# Reshaping a nanobody against a MORN repeat protein

The target is a MORN repeat variant from Streptomycetaceae, possibly one domain of a larger protein. The site spans several β-strands and their connecting loops, mixing charged and hydrophobic side chains. The binder is a 114-residue nanobody.

Target sequence: MQRINFDDPDVGKDEDLRVVYRDELFTGEVEEFAGDARVALSTYRDGVPDGPTIEWYPDGTLRSKGSLRMGQVVGEFKDWHPNGVLAVSRIFDERTTLVEHYEWDRNGLPTLTWRFADEEAAHSAW

Starting nanobody: QVQLVESGGGLVQAGGSLRLSCAASGSTSGIRMMGWYRQAPGKQRELVAAINSGGNIQYADSVKGRFTLSRDNAKNTVYLQMNSLKPEDTAVYYCNVLTRTSYWGQGTQVTVSS

Here is the predicted structure of the unmutated complex.
């Protein structure tokens, strides 16, 4: 899988904001740096976000991790506090609909718990 | 980085309407989802409405038919039109934007009096 730097002068975007590398729609990984620190790694297919995406804080601590399919978030998308404690977890179904959303403070105490299934069960007449 | 500016909250009588806006600026080319959550006193924050980059809109069942989410792509702004407001809609409303990471607005108070 080809990996290119976001700041590479041969990287651009077409009219539909798809990633182009050397005049072709790009398939592979794009990494981004803040100084010497890698802060993002994203996966593209034919210039569209598709596959894993990862971000780090500049000190190398994991900041976010998730996946996309055809530009849309799918599955579990996670964010962490700078101290490494999980901060946010979101779960998307195959139709890219948000079905679960959790948050925790820096000490790991739950501050948000939301599930579509709980609201559907409470609301549904069958 | 993404900066969010929320506006449009306030006090309204039951049956009234409000329109919230949330404008995203900065590194906005990678927005994957924009929307609104709300948190009433003593309750957990809950999804109200969201739009993904493909244009699909999701609403909480409690607001369907009363609230309408729309997006102005040129301004990277989402609007929440809230009609037929009820006292149970009283909450702080938070804009949320997902890029490669999540951003939250500061919150705007909506108060619906009986």
């Amino acid at each position: 899988m080809q990996r290119i730097n976001f700041d590479d002068p041969d990287v651009g975007k077409d009219e539909d904001l798809r990633v182009v590398y050397r005049d072709e729609l790009f398939t592979g990984e794009v990494e981004e740096f803040a100084g010497d620190a890698r802060v993002a790694l994203s996966t593209y297919r034919d210039g569209v976000p598709d596959g894993p995406t990862i971000e780090w804080y500049p000190d190398g601590t994991l900041r976010s991790k998730g996946s996309l399919r055809m530009g849309q978030v799918v599955g579990e998308f996670k964010d962490w506090h700078p101290n490494g404690v999980l901060a946010v977890s979101r779960i998307f179904d195959e139709r890219t609909t948000l079905v679960e959303h959790y948050e925790w403070d820096r000490n790991g105490l739950p501050t948000l718990t939301w599930r579509f299934a709980d609201e559907e069960a409470a609301h549904s007449a069958w | 980085q993404v900066q969010l500016v929320e506006s449009g909250g306030g006090l309204v009588q039951a049956g009234g309407s409000l329109r919230l806006s949330c404008a995203a600026s900065g590194s906005t080319s990678g927005i994957r989802m924009m929307g609104w959550y709300r948190q009433a006193p003593g309750k957990q924050r809950e999804l109200v409405a969201a739009i993904n980059s493909g244009g699909n809109i999701q609403y909480a069942d409690s607001v369907k038919g009363r609230f309408t989410l729309s997006r102005d792509n040129a301004k990277n702004t989402v609007y929440l039109q809230m009609n037929s407001l009820k006292p149970e809609d009283t909450a702080v409303y938070y804009c949320n934007v997902l890029t490669r990471t999540s951003y939250w607005g500061q919150g705007t108070q909506v108060t619906v009096s009986s």

Every structure and binding outcome here is a computed prediction, not an experimental measurement. Residues are numbered sequentially along each chain, without an antibody numbering scheme. Each round alters the reference, the best design so far, and is compared with it.

## Round 1: Arg32Lys

The binder's Arg32, in CDR1, rests against target Leu68 and Val73. With lysine there, computed binding goes down. The variant has no reliable pose, but this hydrophobic patch may tolerate lysine's compact charge less well than arginine's flat, delocalized one.

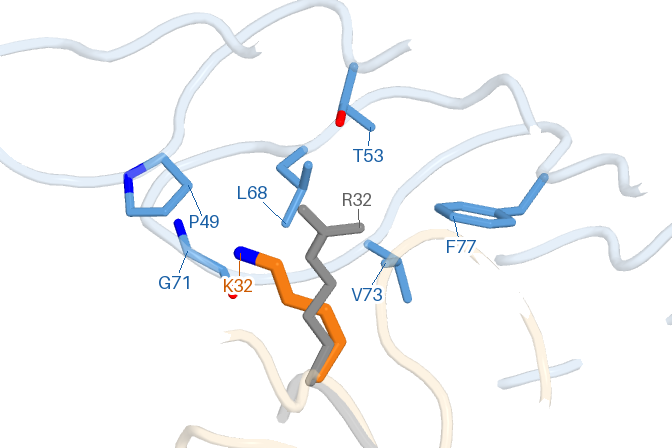
Arg32Lys overlaid on the reference pose near target Leu68 and Val73, with the old side chain gray, the new one orange and target residues blue. In every panel, a dashed line is a polar contact in that particular model; only those that persist from model to model count as bonds in the text.

## Round 2: Arg32Asn + Gln58Gly + Arg100Leu

Alongside Arg32, two more binder residues change. Gln58 in CDR2 lies against target Thr97 and Leu98, hydrogen bonding to the latter's backbone. Arg100 in CDR3 forms salt bridges with target Glu32 and Glu55.

Predicted affinity falls sharply, and no dependable pose emerges. Several polar interactions are put at risk together, so no single substitution can be blamed.

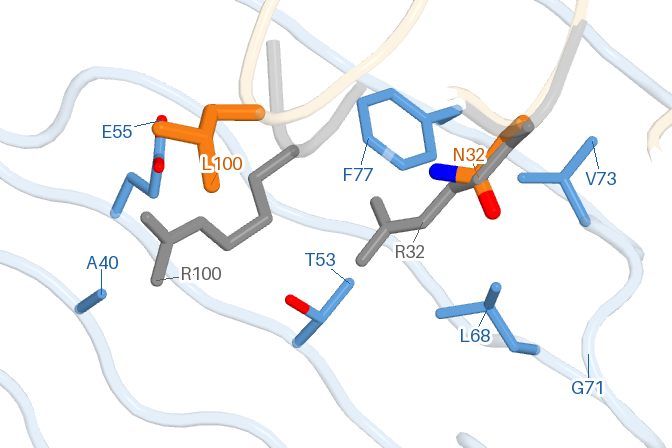
Arg100Leu and Arg32Asn overlaid on the reference pose, near target Glu55, Leu68 and Val73.

## Round 3: Ser29Gln + Met33Ile + Thr101Ile

In the binder's CDR1, Ser29 grazes target Lys13 and Met33 packs against target Phe92. CDR3's Thr101 only brushes target Glu55, Arg63, Ser64 and Asp79.

The combination is predicted to impair binding severely, leaving the pose uncertain. Isoleucine may fit poorly in place of flexible methionine, or among the polar neighbors of position 101, but the effects cannot be separated.

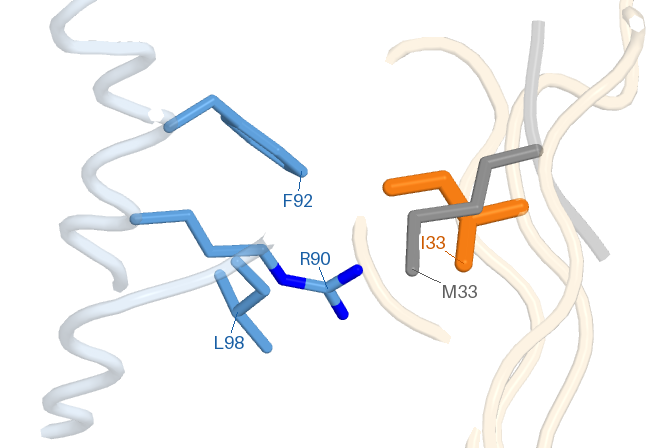
Met33Ile beside target Arg90, Phe92 and Leu98.

## Round 4: Leu98Ile

The binder's Leu98, in CDR3, nestles against target Val73 and Phe77. Its isomer underperforms badly in silico and yields no trustworthy pose. The two are similarly hydrophobic, so shape is the likely issue: isoleucine branches closer to the backbone.

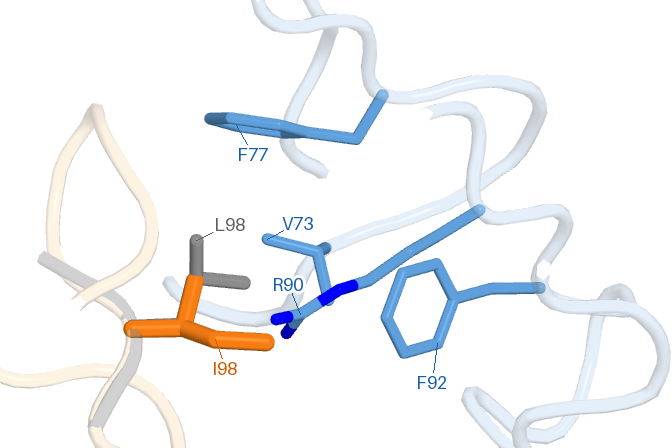
Leu98Ile overlaid on the reference pose, near target Val73, Phe77 and Phe92.

## Round 5: Gln58Asn

This substitution shortens the binder side chain that touches target Thr97 and bonds to the backbone of target Leu98. Computed binding drops steeply, with no settled pose. The amide survives, but probably no longer reaches the same partner.

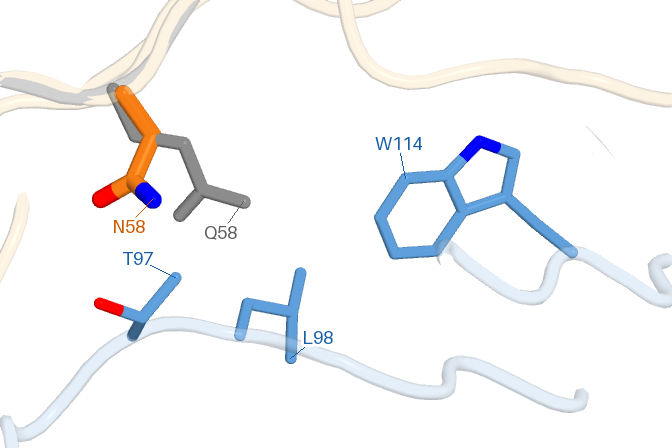
Gln58Asn overlaid on the reference pose, near target Thr97, Leu98 and Trp114.

## Round 6: Leu98Val

The binder's Leu98, on target Val73 and Phe77, now becomes a smaller hydrophobic residue. This is predicted to weaken binding greatly, and the placement is unreliable. Valine shares isoleucine's β-branch, suggesting that the position needs leucine's bulk farther from the backbone.

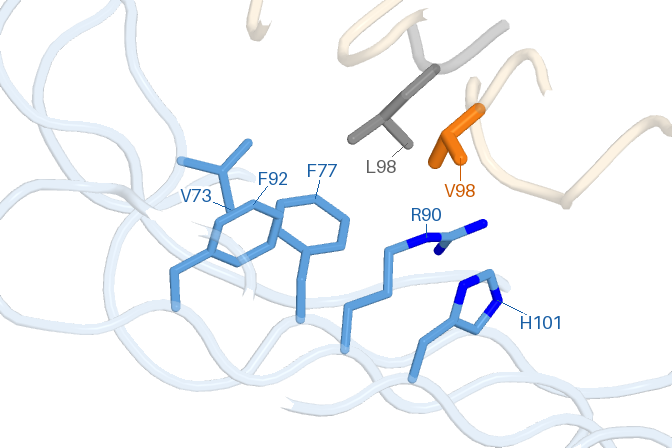
Leu98Val among target Val73, Phe77, Arg90 and Phe92.

## Round 7: Arg32Leu

Here the binder's arginine on target Leu68 and Val73 gives way to an uncharged side chain. Predicted affinity rises, and the variant becomes the reference.

Leucine keeps both neighbors and adds target Phe77, plausibly because it matches the oily patch without bringing a charge. Elsewhere, binder Leu98 reaches target Phe92, while binder Asn56 and Thr101 gain hydrogen bonds to the target's Arg95 backbone and Asp79, respectively.

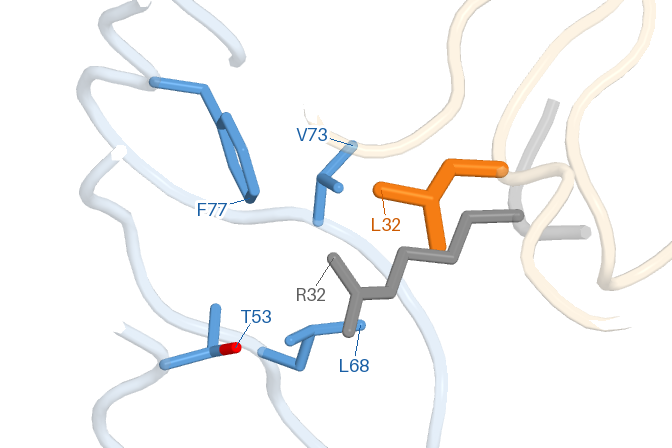
Arg32Leu with target Leu68, Val73 and Phe77.

## Round 8: Gln58Asn + Leu98Val + Arg100Leu

In the new reference, binder Gln58 still holds the target's Leu98 backbone, and binder Leu98 lies against target Arg90 and Phe92. Binder Arg100 pairs with target Glu55 and hydrogen bonds to target Ser42 and Thr53.

Computed binding goes far down, without a credible pose. The first two substitutions were each costly alone, so this says little about leucine at 100.

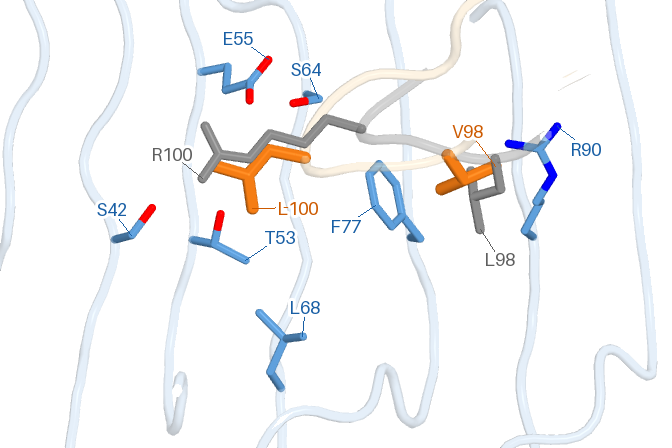
Arg100Leu and Leu98Val near target Thr53, Glu55, Phe77 and Arg90.

## Round 9: Gln58Asn + Arg100Leu + Thr101Arg

Binder Gln58 and Arg100 start from those same contacts, and binder Thr101 hydrogen bonds to target Asp79. The trio underperforms by a wide margin in silico. No convincing pose shows whether the new arginine could pair with Asp79, and shortening Gln58 may be enough to explain the loss.

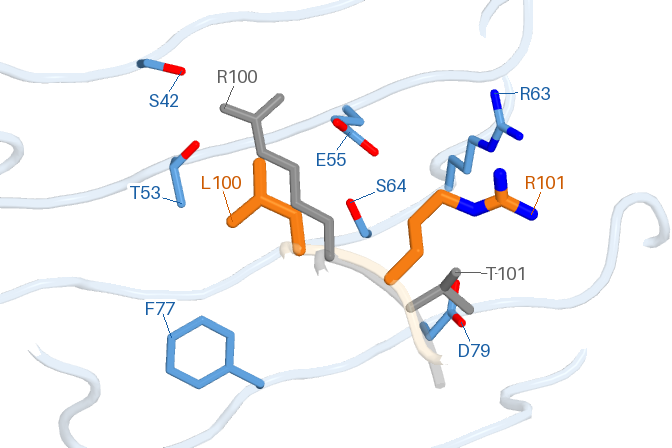
Arg100Leu and Thr101Arg near target Glu55, Arg63 and Asp79.

## Round 10: Asn52Tyr

The binder's Asn52, in CDR2, hydrogen bonds to target Gln72 and Thr96. Tyrosine is predicted to impair binding, so it is not kept.

The ring trades those bonds for packing on target Val73, Phe92 and Thr96. CDR3 gains some contacts, including a salt bridge from Arg100 to target Glu32, but binder Ser102 and Trp104 lose touch with target Val88 and Leu112. In this setting, the exchange apparently does not pay.

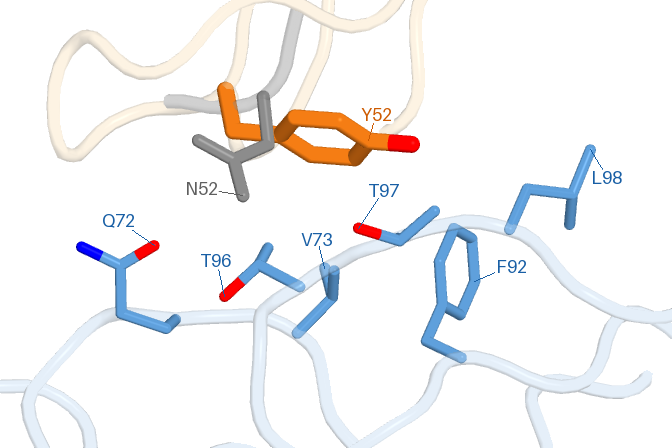
Asn52Tyr with target Gln72, Val73, Phe92 and Thr96.

## Round 11: Leu32Asn + Asn52Tyr + Arg100Ser

Before these substitutions, binder Leu32 covers target Leu68, Val73 and Phe77, binder Asn52 bonds to target Gln72 and Thr96, and binder Arg100 pairs with target Glu55. Together they are predicted to strengthen binding greatly, and all three enter the reference.

The nanobody shifts. Its Ser100 tucks against target Thr53, Ser64 and Lys65, hydrogen bonding to Glu55 and Ser64. Binder Asn32 keeps target Leu68 and Val73, and binder Tyr52 packs as in round 10. CDR1 gains contacts with target Phe6, Lys13 and Glu32, while binder Leu47 leaves target Trp114.

A small residue at 100 may let CDR3 settle closer, in a pose that suits the tyrosine. The credit belongs to the combination, however, since tyrosine alone lowered predicted affinity.

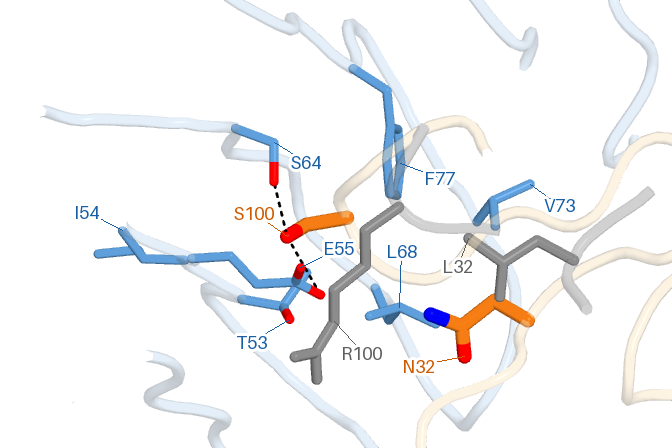
Arg100Ser and Leu32Asn with target Thr53, Glu55, Ser64, Leu68 and Val73.

## Round 12: Tyr52Glu + Asn56Glu + Gln58Asn

All three positions lie in the binder's CDR2. Tyr52 covers target Val73, Phe92 and Thr96, while Asn56 and Gln58 bond to the target backbone at Thr96 and Leu98, respectively. Predicted affinity falls a long way.

Binder Glu52 bonds to the target's Val73 backbone and Thr96, binder Glu56 to target Gln72, and binder Asn58 to target Thr96. Yet binder positions 52 and 98 both lose target Phe92, and position 58 lets go of target Leu98. The new polar contacts probably cannot repay that lost packing.

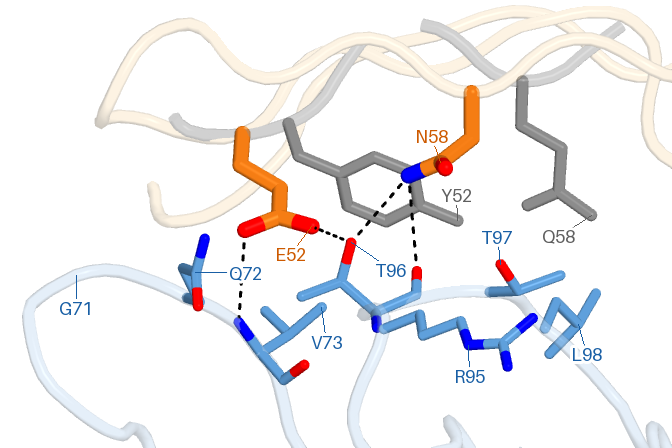
Tyr52Glu and Gln58Asn near target Gln72, Val73, Thr96 and Leu98.

## Round 13: Ser53Trp

The binder's Ser53, in CDR2, hydrogen bonds to the backbone of target Gly71. Tryptophan outperforms it in silico and is carried forward.

The indole spreads over target Leu17, Arg18, Val48, Pro49 and Gly71, and the residue hydrogen bonds to the Leu17 backbone. It likely helps by covering surface beyond serine's reach. CDR1 also rearranges, with binder Ser27 and Thr28 taking over target Phe6 and Lys13 from Ser29.

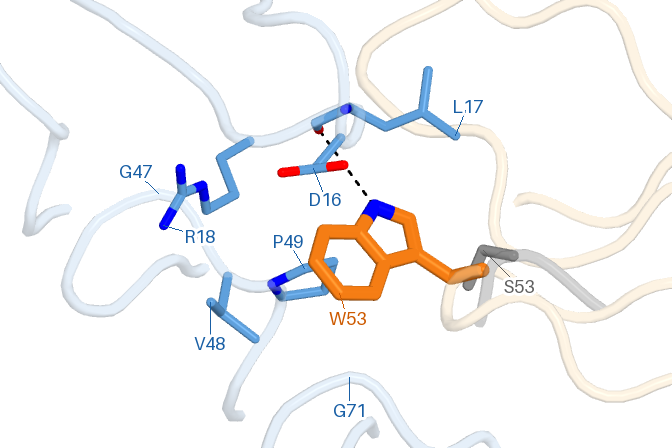
Ser53Trp with target Leu17, Arg18, Val48, Pro49 and Gly71.

## Round 14: Ser100Asp

Binder Ser100 fits against target Thr53, Ser64 and Lys65, hydrogen bonding to Ser64. With aspartate, computed binding goes down dramatically.

The pose moves, leaving binder Asp100 against target Leu68, and binder Gln1 and Ser27 lose their bonds to target Glu32. Repulsion from nearby target Glu55 is a plausible cause.

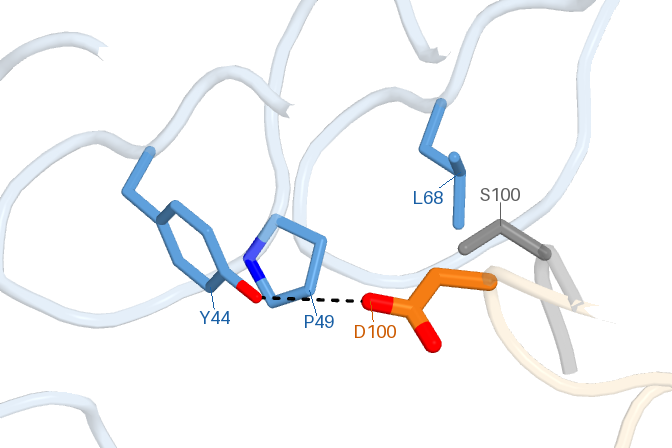
Ser100Asp near target Tyr44, Pro49 and Leu68, with the earlier binder overlaid on the variant's pose.

## Round 15: Asn56Thr

Binder Asn56 now only skims target Arg95 and Thr96. Predicted affinity is essentially unchanged by threonine, and the reference stays. The new side chain makes no lasting contact, suggesting that this position contributes little.

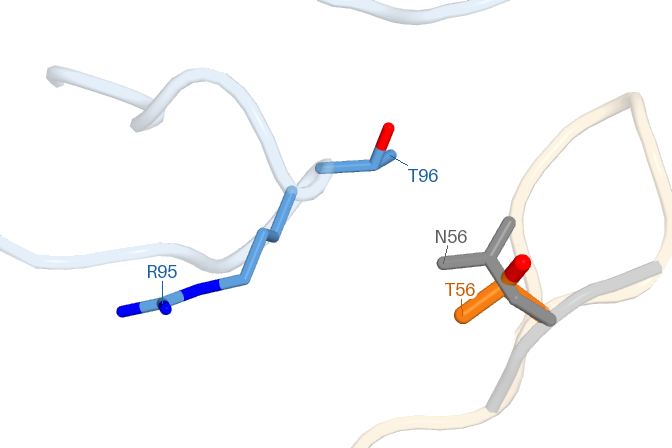
Asn56Thr beside target Arg95 and Thr96.

## Round 16: Thr101His

Binder Thr101 hydrogen bonds to target Glu55 and Ser64 and leans on target Arg63. Computed binding holds about level with histidine, which is not adopted.

Histidine bonds to target Arg63 and Asp79 instead and keeps the backbone link to Ser64, though binder Ser100 loses its own. One polar network seems to replace another of similar value.

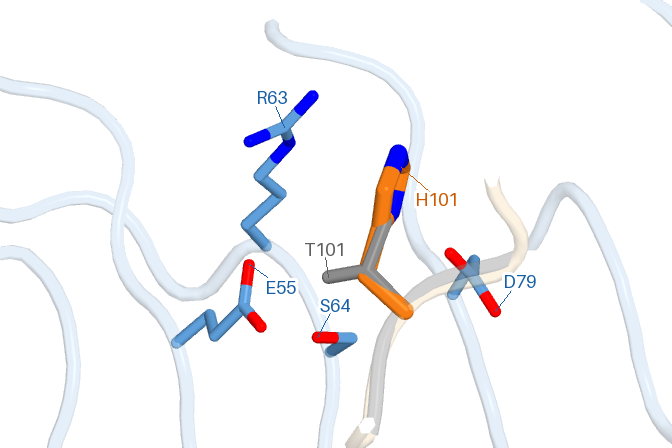
Thr101His with target Glu55, Arg63, Ser64 and Asp79.

## Round 17: Ser29His

Binder Ser29 hydrogen bonds through its backbone to target Tyr44. Histidine performs much the same in silico, so serine remains.

The bond persists and the ring adds packing on target Phe6, Val30 and Tyr44, while binder Gln44 loses target Leu112. These contacts do not clearly explain the lack of gain.

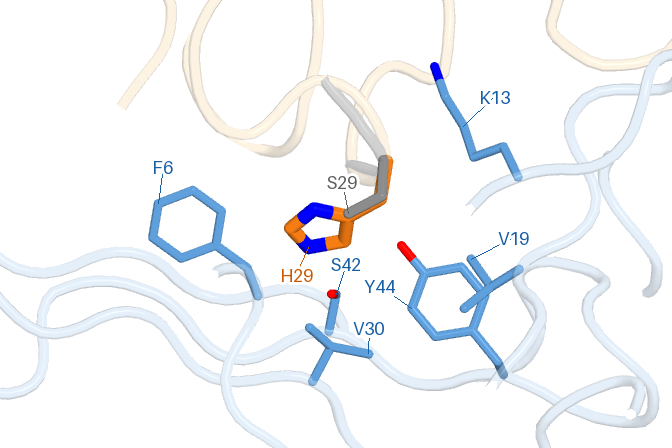
Ser29His with target Phe6, Val30 and Tyr44.

## Round 18: Ser102Arg

The binder's Ser102, in CDR3, bonds to target Asp79 through its backbone and also hydrogen bonds to target Arg90. Arginine is predicted to weaken binding drastically, and no reliable pose results. A long, positive side chain probably crowds and repels Arg90.

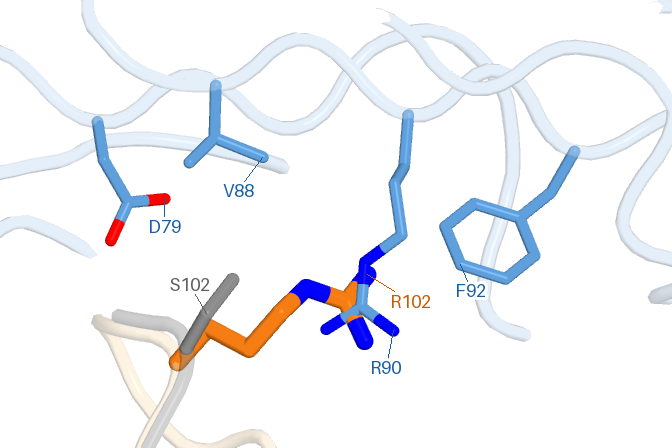
Ser102Arg overlaid on the reference pose, near target Asp79, Val88 and Arg90.

## What the predictions favor

The best design is the reference from round 13, carrying Arg32Asn + Asn52Tyr + Ser53Trp + Arg100Ser relative to the start. Its predicted binding is far stronger, and its interface is modelled with confidence.

Final nanobody: QVQLVESGGGLVQAGGSLRLSCAASGSTSGINMMGWYRQAPGKQRELVAAIYWGGNIQYADSVKGRFTLSRDNAKNTVYLQMNSLKPEDTAVYYCNVLTSTSYWGQGTQVTVSS

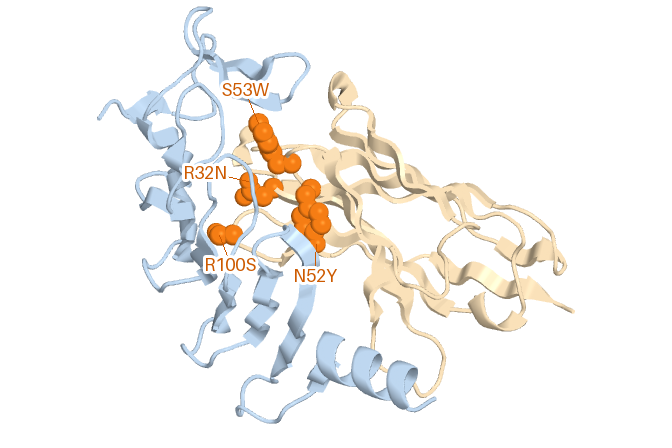
The whole final complex, with the target pale blue, the binder pale orange and side chains that differ from the start as orange spheres.

The predictions favor a binder that covers the target's hydrophobic patches with well-fitted side chains. Binder Trp53 lies over target Leu17, Val48 and Pro49, and binder Leu98 meets target Phe77 and Phe92. Binder Tyr52 covers target Val73 and Phe92, though it is favored only in company with Asn32 and Ser100. Position 32, against target Leu68, is uncharged in every improved design.

Polar contacts need the right reach. Binder Gln58 extends to the target's Leu98 backbone, while small hydroxyl residues at binder positions 100 to 102 engage target Glu55, Ser64, Asp79 and Arg90. Binder positions 29, 56 and 101 tolerate histidine, threonine and histidine, respectively, without predicted gain.

In the binder, the predictions argue against lysine at 32, a shortened side chain at 58, β-branching at 98, a negative charge at 100 and a bulky positive one at 102.